Biochemist: The target is a thioredoxin-like protein from Cyperoideae.

Target sequence: MGNSCWKSYDYDIDEELDYSGTNICVIKNKDNLEKIISESTNTNKMVVMNFNATWCEPCIAASRFYIESSKKYPYFLFVAVDIDDLDELASAYGVDATPTFFFLLGGTTIDTLVGAHKEQFEKKMEILARYVPS

Starting minibinder sequence: MSEEELIEEAKKRAEKILEKYPNAEPLHVSLTPRKKGGKRVRFLYRVREPNPYREGEYDEYEFYINAYWDDEKKEFVRVRRIIAVV

Structure prediction before any mutation:
């Protein structure tokens, strides 16, 4: 059944979305995210969240501009959530498409973006950097 | 539960979602171990629907249905339709 269509790629998945050497925080559990949001609320920092999946080709494309953005705006808190690892968290946020980005200020979602829309993502970041304290 | 049994049980769960997409054509199924234990069964479907603005033409899109099996609970804890968006 799965034999003809089945080959485990998951041993290689961590290498494709490797955020080591970046300031992007890969979420390991719900408490981890709650801590980051609480910290951002106390410091009034922008949090950018990227819900993604390793099987999602647009997510791989988006990872490039996500990493670039994290370097350009180092005062914002960048977060990555794997929807397969944290399926309960993805469900709680109503994530039905990947990639999906949430933009939080003081713990409140102020904007979202669905899809690997590089230009729209960059435009949103430019606006936020101008009008939101870093 | 065997991988074949997991896929069949996941397929029953996917059929409930597919009630909303009667024209969905199955393309692919995979089973992948989850990092925290358990399995993910992922179904890929293609839908062809009439274009509302161009008579006689069809729009075509794909979506996934993911079913997440928890080894400790011995149940599917979530079954969701997911779209990969460019």
């Amino acid at each position: 059944m799965g034999n003809s269509c089945w080959k485990s790629y998951d041993y290689d998945i961590d290498e494709e979305l490797d955020y080591s050497g970046t300031n992007i925080c890969v979420i390991k559990n719900k408490d981890n995210l709650e801590k980051i949001i609480s910290e951002s609320t106390n410091t009034n920092k922008m949090v950018v969240m990227n819900f993604n999946a390793t099987w999602c080709e647009p997510c791989i494309a988006a990872s490039r501009f996500y990493i670039e953005s994290s370097k350009k705006y180092p005062y914002f808190l960048f977060v990555a959530v794997d929807i397969d690892d944290l399926d309960e968290l993805a469900s709680a946020y109503g994530v039905d498409a990947t990639p999906t980005f949430f933009f939080l200020l003081g713990g409140t979602t102020i904007d979202t973006l669905v899809g690997a829309h590089k230009e729209q993502f960059e435009k949103k970041m430019e606006i936020l950097a101008r009008y939101v304290p870093s | 539960m065997s991988e074949e049994e997991l896929i069949e049980e996941a397929k029953k769960r996917a059929e409930k979602i597919l009630e909303k997409y009667p024209n969905a054509e199955p393309l692919h199924v995979s089973l992948t171990p989850r990092k925290k234990g358990g399995k993910r069964v992922r179904f890929l479907y293609r839908v062809r629907e009439p274009n509302p603005y161009r008579e006689g033409e069809y729009d075509e899109y794909e979506f996934y249905i993911n079913a997440y099996w928890d080894d400790e609970k011995k149940e599917f804890v979530r079954v969701r339709r997911i779209i990969a968006v460019v």

Structural biologist: Every structure and binding outcome we discuss is a computational prediction, not a measurement.

Biochemist: The first step gives the binder tyrosine in place of Arg42 and serine in place of Arg78. What happens?

Structural biologist: Arg42, on strand 2, rests against the target's Trp55. Arg78, on strand 4, contacts target Glu88 and forms a salt bridge with Asp87. Predicted affinity falls, so the starting design remains the template, the best design so far. Tyr42 still meets Trp55, but Ser78 has no lasting contact, and binder Arg80 stops packing against target Ser91. The lost salt bridge may be responsible, though the replacements are not separated.

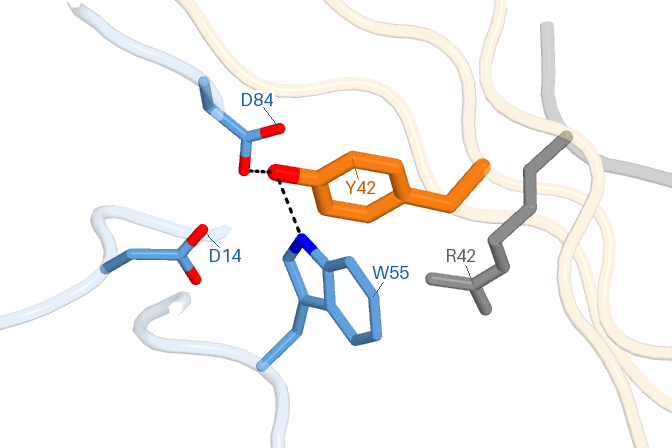
Tyrosine (orange) in place of Arg42 (gray), with target Asp14, Trp55 and Asp84 in blue. Only one of the repeated predictions is pictured each time, with dashes for its possible hydrogen bonds; the description keeps to bonds found in a majority of the models.

Biochemist: What about asparagine in place of Lys35, with lysine in place of Asn66?

Structural biologist: Lys35, in a loop, forms a salt bridge with target Asp85, while Asn66, on strand 3, grazes target Trp55 and Asp84. The pair underperforms badly in silico and is dropped. No reliable binding pose emerges, so neither replacement can be singled out.

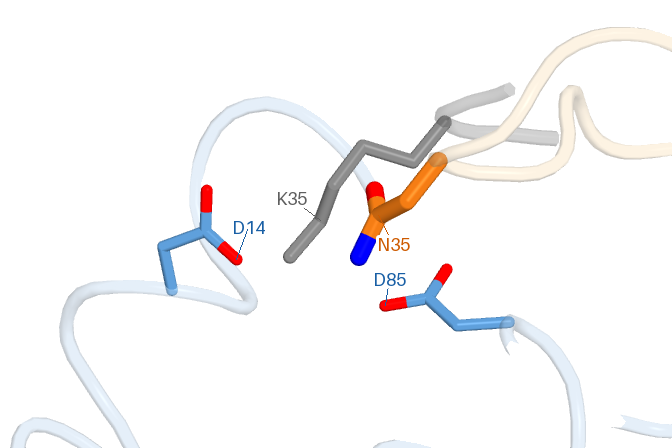
Asparagine in place of Lys35, overlaid on the template's pose, with target Asp14 and Asp85.

Biochemist: And methionine in place of Ile82?

Structural biologist: Ile82, on strand 4, nestles against the target's Trp55, Ile83 and Asp96. Predicted affinity is about the same, so isoleucine stays. Methionine keeps those partners and adds target Val95 and Ala97, while binder Lys35 reaches target Glu16. Either hydrophobic side chain seems to fill this site adequately.

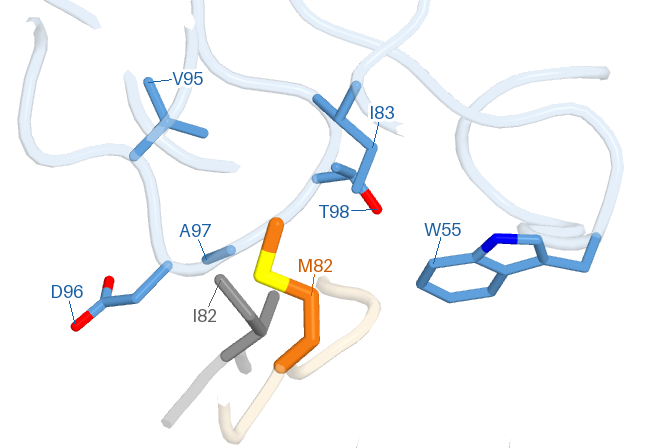
Methionine in place of Ile82, with target Trp55, Ile83 and Val95 through Thr98.

Biochemist: How does phenylalanine in place of Val29 fare?

Structural biologist: Val29, on strand 1, only brushes target Cys5. The variant ties with the template by the score and is not kept. Phe29 lies against target Trp6 and Tyr9 and makes a backbone hydrogen bond with Asp10. Binder Glu25 and Leu27 also engage the target's N-terminal stretch, yet contacts there appear to add little.

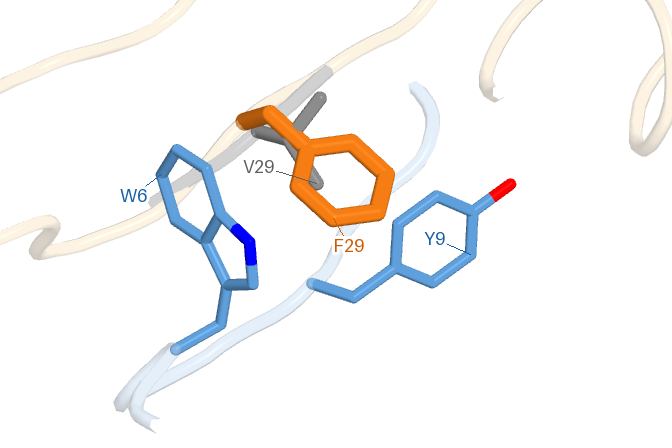
Phenylalanine in place of Val29, with the old binder overlaid on the new pose beside target Trp6 and Tyr9.

Biochemist: What does arginine in place of Val85 do?

Structural biologist: Val85, in a loop, sits against target Gly115 and forms backbone hydrogen bonds with Thr98 and Ala116. Arginine is predicted to weaken binding, so valine stays. Those contacts all survive, and target Val114 joins them, so they don't explain the loss. Perhaps a compact, branched side chain better supports the extended backbone.

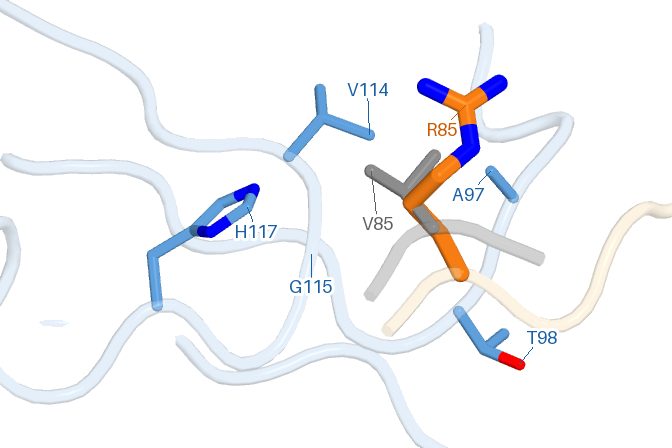
Arginine in place of Val85, with target Thr98, Val114 and Gly115.

Biochemist: And histidine in place of Lys36?

Structural biologist: This loop lysine forms salt bridges with target Asp87 and Glu88. Expected affinity hardly moves, and the template stands. His36 has no persistent contact, suggesting that these bridges are dispensable, as ion pairs competing with water often are.

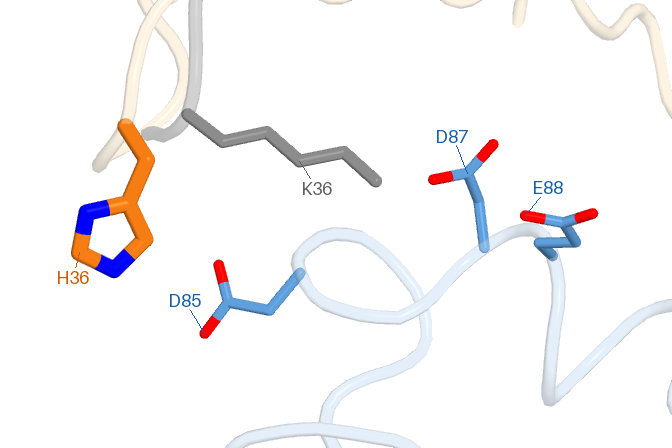
Histidine in place of Lys36, with target Asp85, Asp87 and Glu88.

Biochemist: The next step combines phenylalanine in place of Leu31 with leucine in place of Tyr64. What follows?

Structural biologist: Leu31, on strand 1, has no regular target partner, while Tyr64, on strand 3, leans on target Trp55. The variant is inferior by the score and is set aside. Its pose is too uncertain to assign contacts. Losing an aromatic neighbor of Trp55 could matter, but so could the added bulk at position 31.

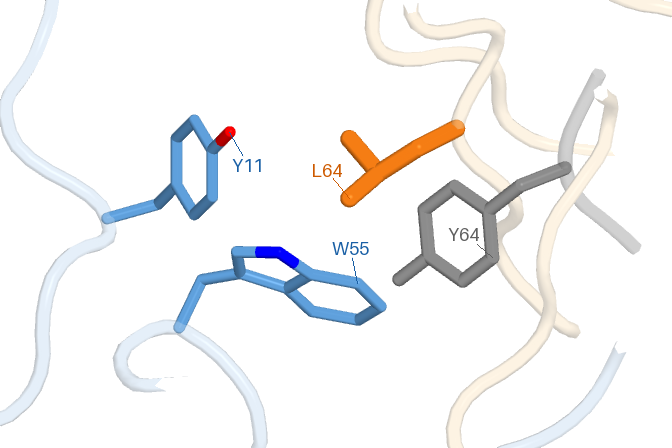
Leucine in place of Tyr64, with target Tyr11 and Trp55.

Biochemist: What about glutamine in place of Leu31, alone?

Structural biologist: Again, the leucine has no steady contact to lose. Predicted binding is essentially unchanged, so it stays. Gln31 merely skims target Asp10, which suggests that the interface doesn't need a hydrophobic residue here.

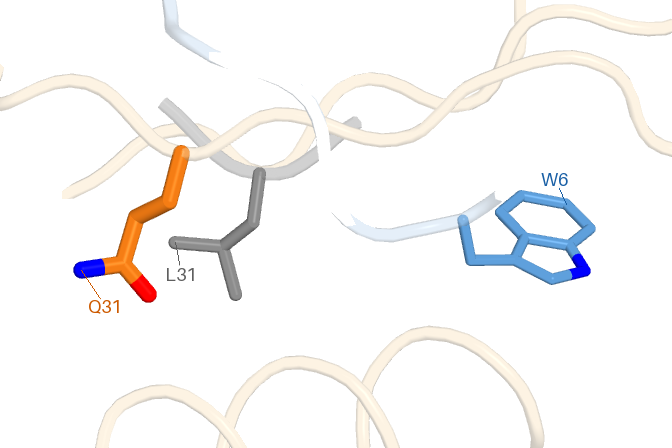
Glutamine in place of Leu31, with target Trp6.

Biochemist: And leucine in place of the binder's Ile83?

Structural biologist: That loop residue pairs its backbone with those of target Asp96 and Thr98. The variant performs like the template in silico and is not adopted. Leucine preserves the hydrogen bonds and touches target Ala97. Elsewhere, binder Glu3 and Leu31 meet target Tyr9, and binder Lys11 meets target Trp6. Backbone pairing probably matters more here than where the side chain branches.

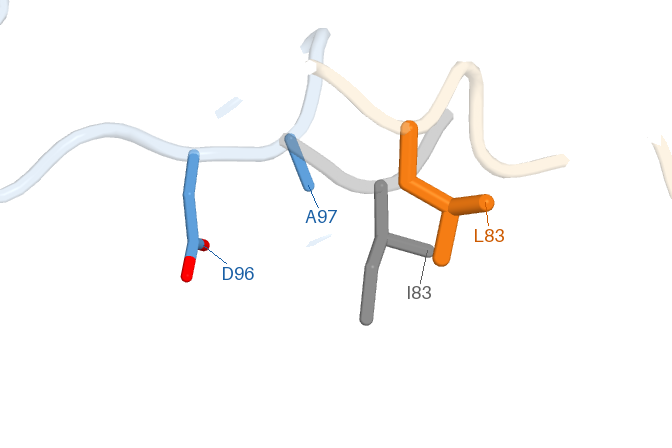
Leucine in place of binder Ile83, with target Asp96 and Ala97.

Biochemist: What comes of tyrosine in place of His28?

Structural biologist: His28, on strand 1, lies against target Cys5. Predicted affinity holds level, and histidine stays. Tyr28 makes only glancing contact with target Trp6, another hint that the target's N-terminal stretch contributes little.

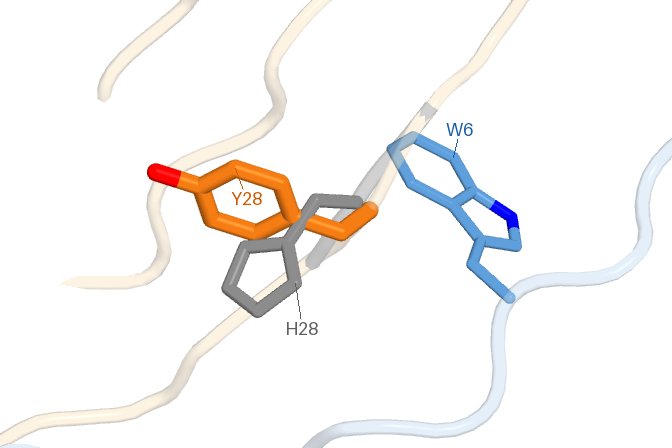
Tyrosine in place of His28, with the old binder overlaid on the new pose beside target Trp6.

Biochemist: How about methionine in place of Glu8, together with glutamine in place of Arg42?

Structural biologist: Glu8, on helix 1, has no stable target contact, and Arg42 rests on target Trp55. Predicted affinity rises, and this becomes the template. Met8 also stays out of contact, while Gln42 still meets Trp55. A shorter, neutral side chain may suit the tryptophan ring better, but the contacts offer no explanation, and this step alone cannot divide the credit.

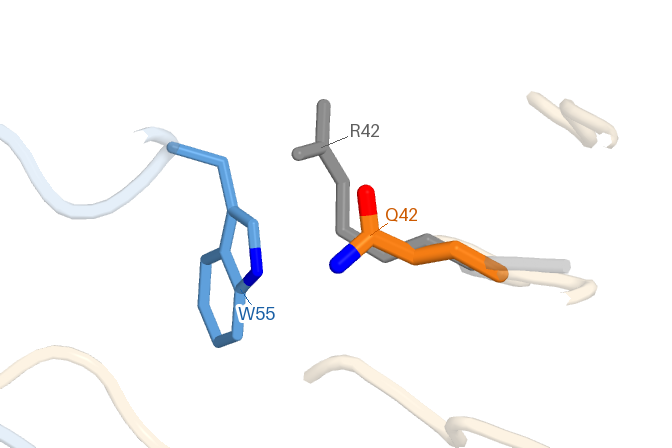
Glutamine in place of Arg42, with target Trp55.

Biochemist: On that template, what does phenylalanine in place of Val86 do?

Structural biologist: Val86, at the binder's C-terminus, only brushes target Pro58, Gly115, Ala116 and His117. The replacement is predicted to strengthen binding and is carried forward. Phe86 settles against target Glu57 and Pro58. Aromatic rings stack well on proline, so the larger side chain probably turns a loose approach into useful packing.

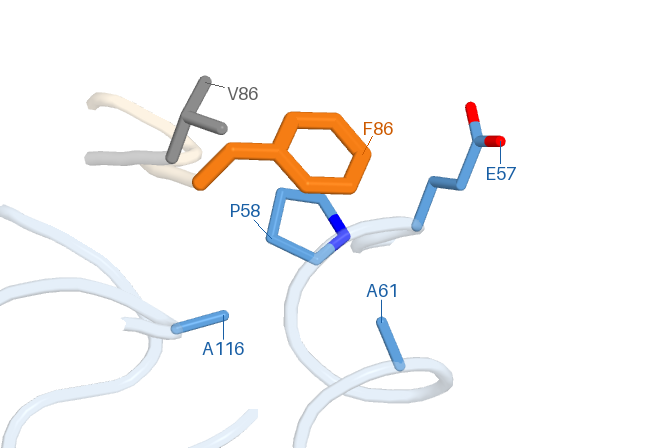
Phenylalanine in place of Val86, with target Glu57, Pro58, Ala61 and Ala116.

Biochemist: And histidine in place of Tyr21, plus isoleucine in place of Leu31?

Structural biologist: Tyr21, in a loop, has no lasting target contact, and Leu31 now skims target Tyr9 through Asp12. The score barely distinguishes the variant from the template, so neither replacement is kept. Neither new residue holds a contact. Binder Lys36 trades a hydrogen bond to the backbone of target Lys28 for a salt bridge with Asp87, and binder Ile82 reaches target Ala97. Both replaced positions seem peripheral.

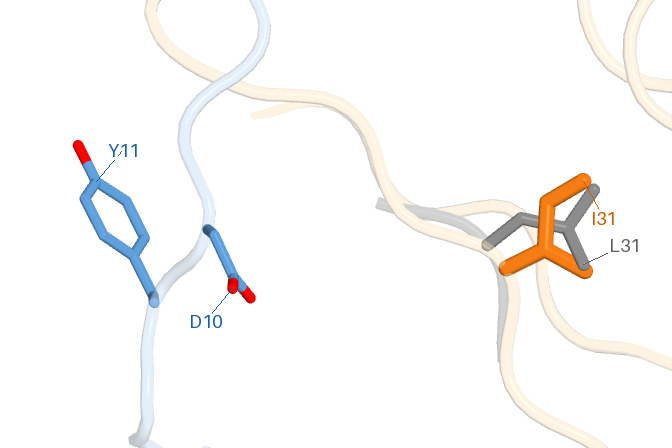
Isoleucine in place of Leu31, with target Asp10 and Tyr11.

Biochemist: What about isoleucine in place of Val77?

Structural biologist: Val77, on strand 4, has no consistent target partner. Isoleucine is expected to reduce affinity, so valine remains. Ile77 just grazes target Asp87, which is too little to explain the result.

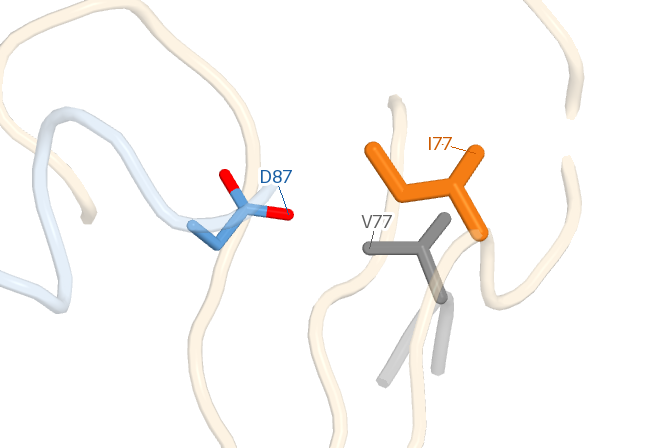
Isoleucine in place of Val77, with target Asp87.

Biochemist: And valine in place of Arg80?

Structural biologist: Arg80, also on strand 4, touches target Ser91 and hydrogen-bonds to the backbone of target Val95. The variant outperforms the template in silico and takes over from it. Yet Val80 makes no sustained contact with the target. Valine favors strands, so it may steady the segment carrying binder Arg78 and Ile82, though that is only an inference.

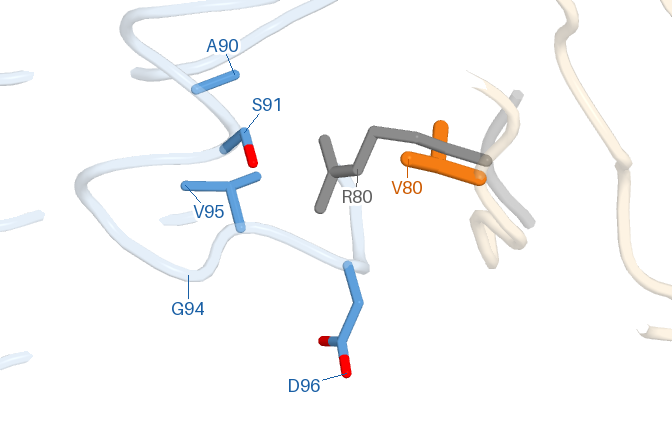
Valine in place of Arg80, with target Ala90, Ser91 and Gly94 through Asp96.

Biochemist: What happens with arginine in place of Gln42, restoring the original residue?

Structural biologist: Gln42 sits against target Trp55. With arginine back, predicted affinity falls, so glutamine stays. Arg42 still meets Trp55 and adds a salt bridge with target Asp12, while binder Glu3 and Ile7 gain contacts around target Tyr9. These additions don't account for the decline, but the step does isolate position 42: glutamine is favored in this template, possibly because it fits more easily beside the ring.

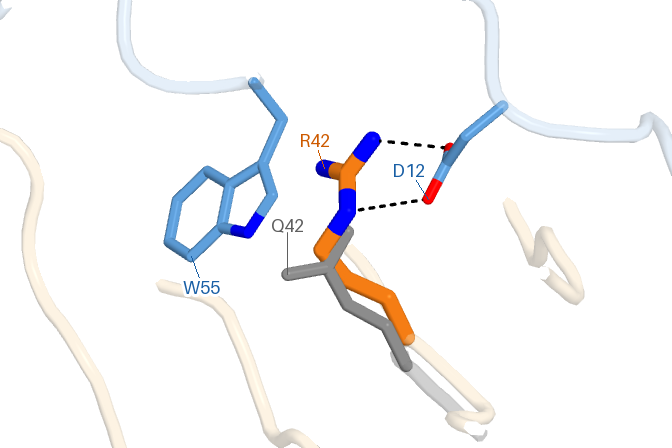
Arginine in place of Gln42, with target Asp12 and Trp55.

Biochemist: How does phenylalanine in place of Tyr68 fare?

Structural biologist: Tyr68, on strand 3, lies against target Asp84 and Asp87 and hydrogen-bonds to Asp84. Phenylalanine underperforms in silico and is not kept. The ring retains its packing, but the hydrogen bond disappears with the hydroxyl. That bond probably matters, and new ones from binder Asn66 to target Asp84 and from binder Lys36 to the backbone of target Asp85 apparently don't compensate.

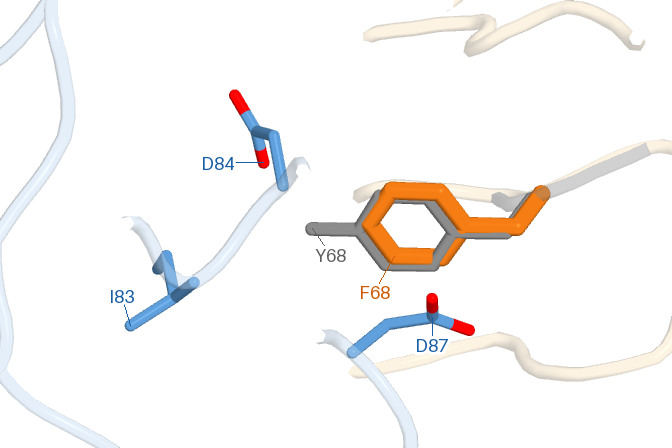
Phenylalanine in place of Tyr68, with target Ile83, Asp84 and Asp87.

Biochemist: Which design is best overall?

Structural biologist: The one with methionine in place of Glu8, glutamine in place of Arg42, valine in place of Arg80 and phenylalanine in place of Val86. It is far superior to the start by the score, and its interface is predicted with confidence.

Final sequence: MSEEELIMEAKKRAEKILEKYPNAEPLHVSLTPRKKGGKRVQFLYRVREPNPYREGEYDEYEFYINAYWDDEKKEFVRVVRIIAVF

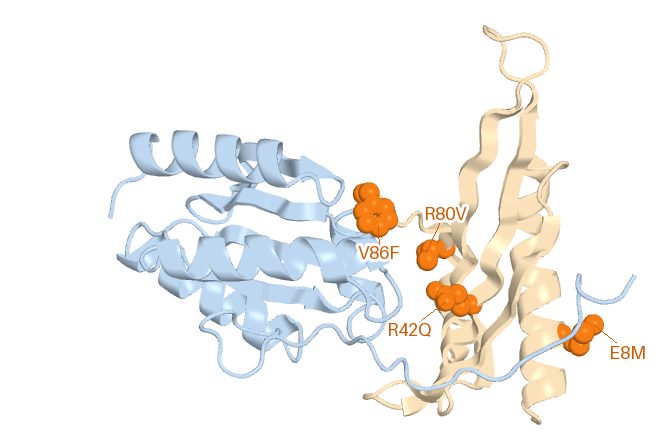
The final complex, with the target pale blue, the binder pale orange and side chains that differ from the start as orange spheres.

Biochemist: So what does this target want from a binder?

Structural biologist: The predictions favor backbone pairing from binder Ile83 and Val85 to target Asp96, Thr98 and Ala116, followed by an aromatic ring at binder position 86 against target Glu57 and Pro58. Around target Trp55, they favor glutamine over arginine at binder position 42 and accept isoleucine or methionine at 82. Binder Tyr64 completes that patch, though it is never replaced alone.

The target's acidic stretch from Asp84 to Glu88 is met by binder Arg34, Lys35, Arg40 and Arg78, along with the hydroxyl of Tyr68. The predictions support keeping that hydroxyl. The positive charges look worth keeping too, but the evidence for Lys35 and Arg78 comes from paired replacements, and Arg34 and Arg40 are untested.

In the binder, the predictions argue against arginine at 42, 80 or 85 and isoleucine at 77, preferring valine at 77, 80 and 85. Extra contacts with the target's N-terminal stretch bring no predicted gain, so a replacement should not be chosen simply because it touches more of the target.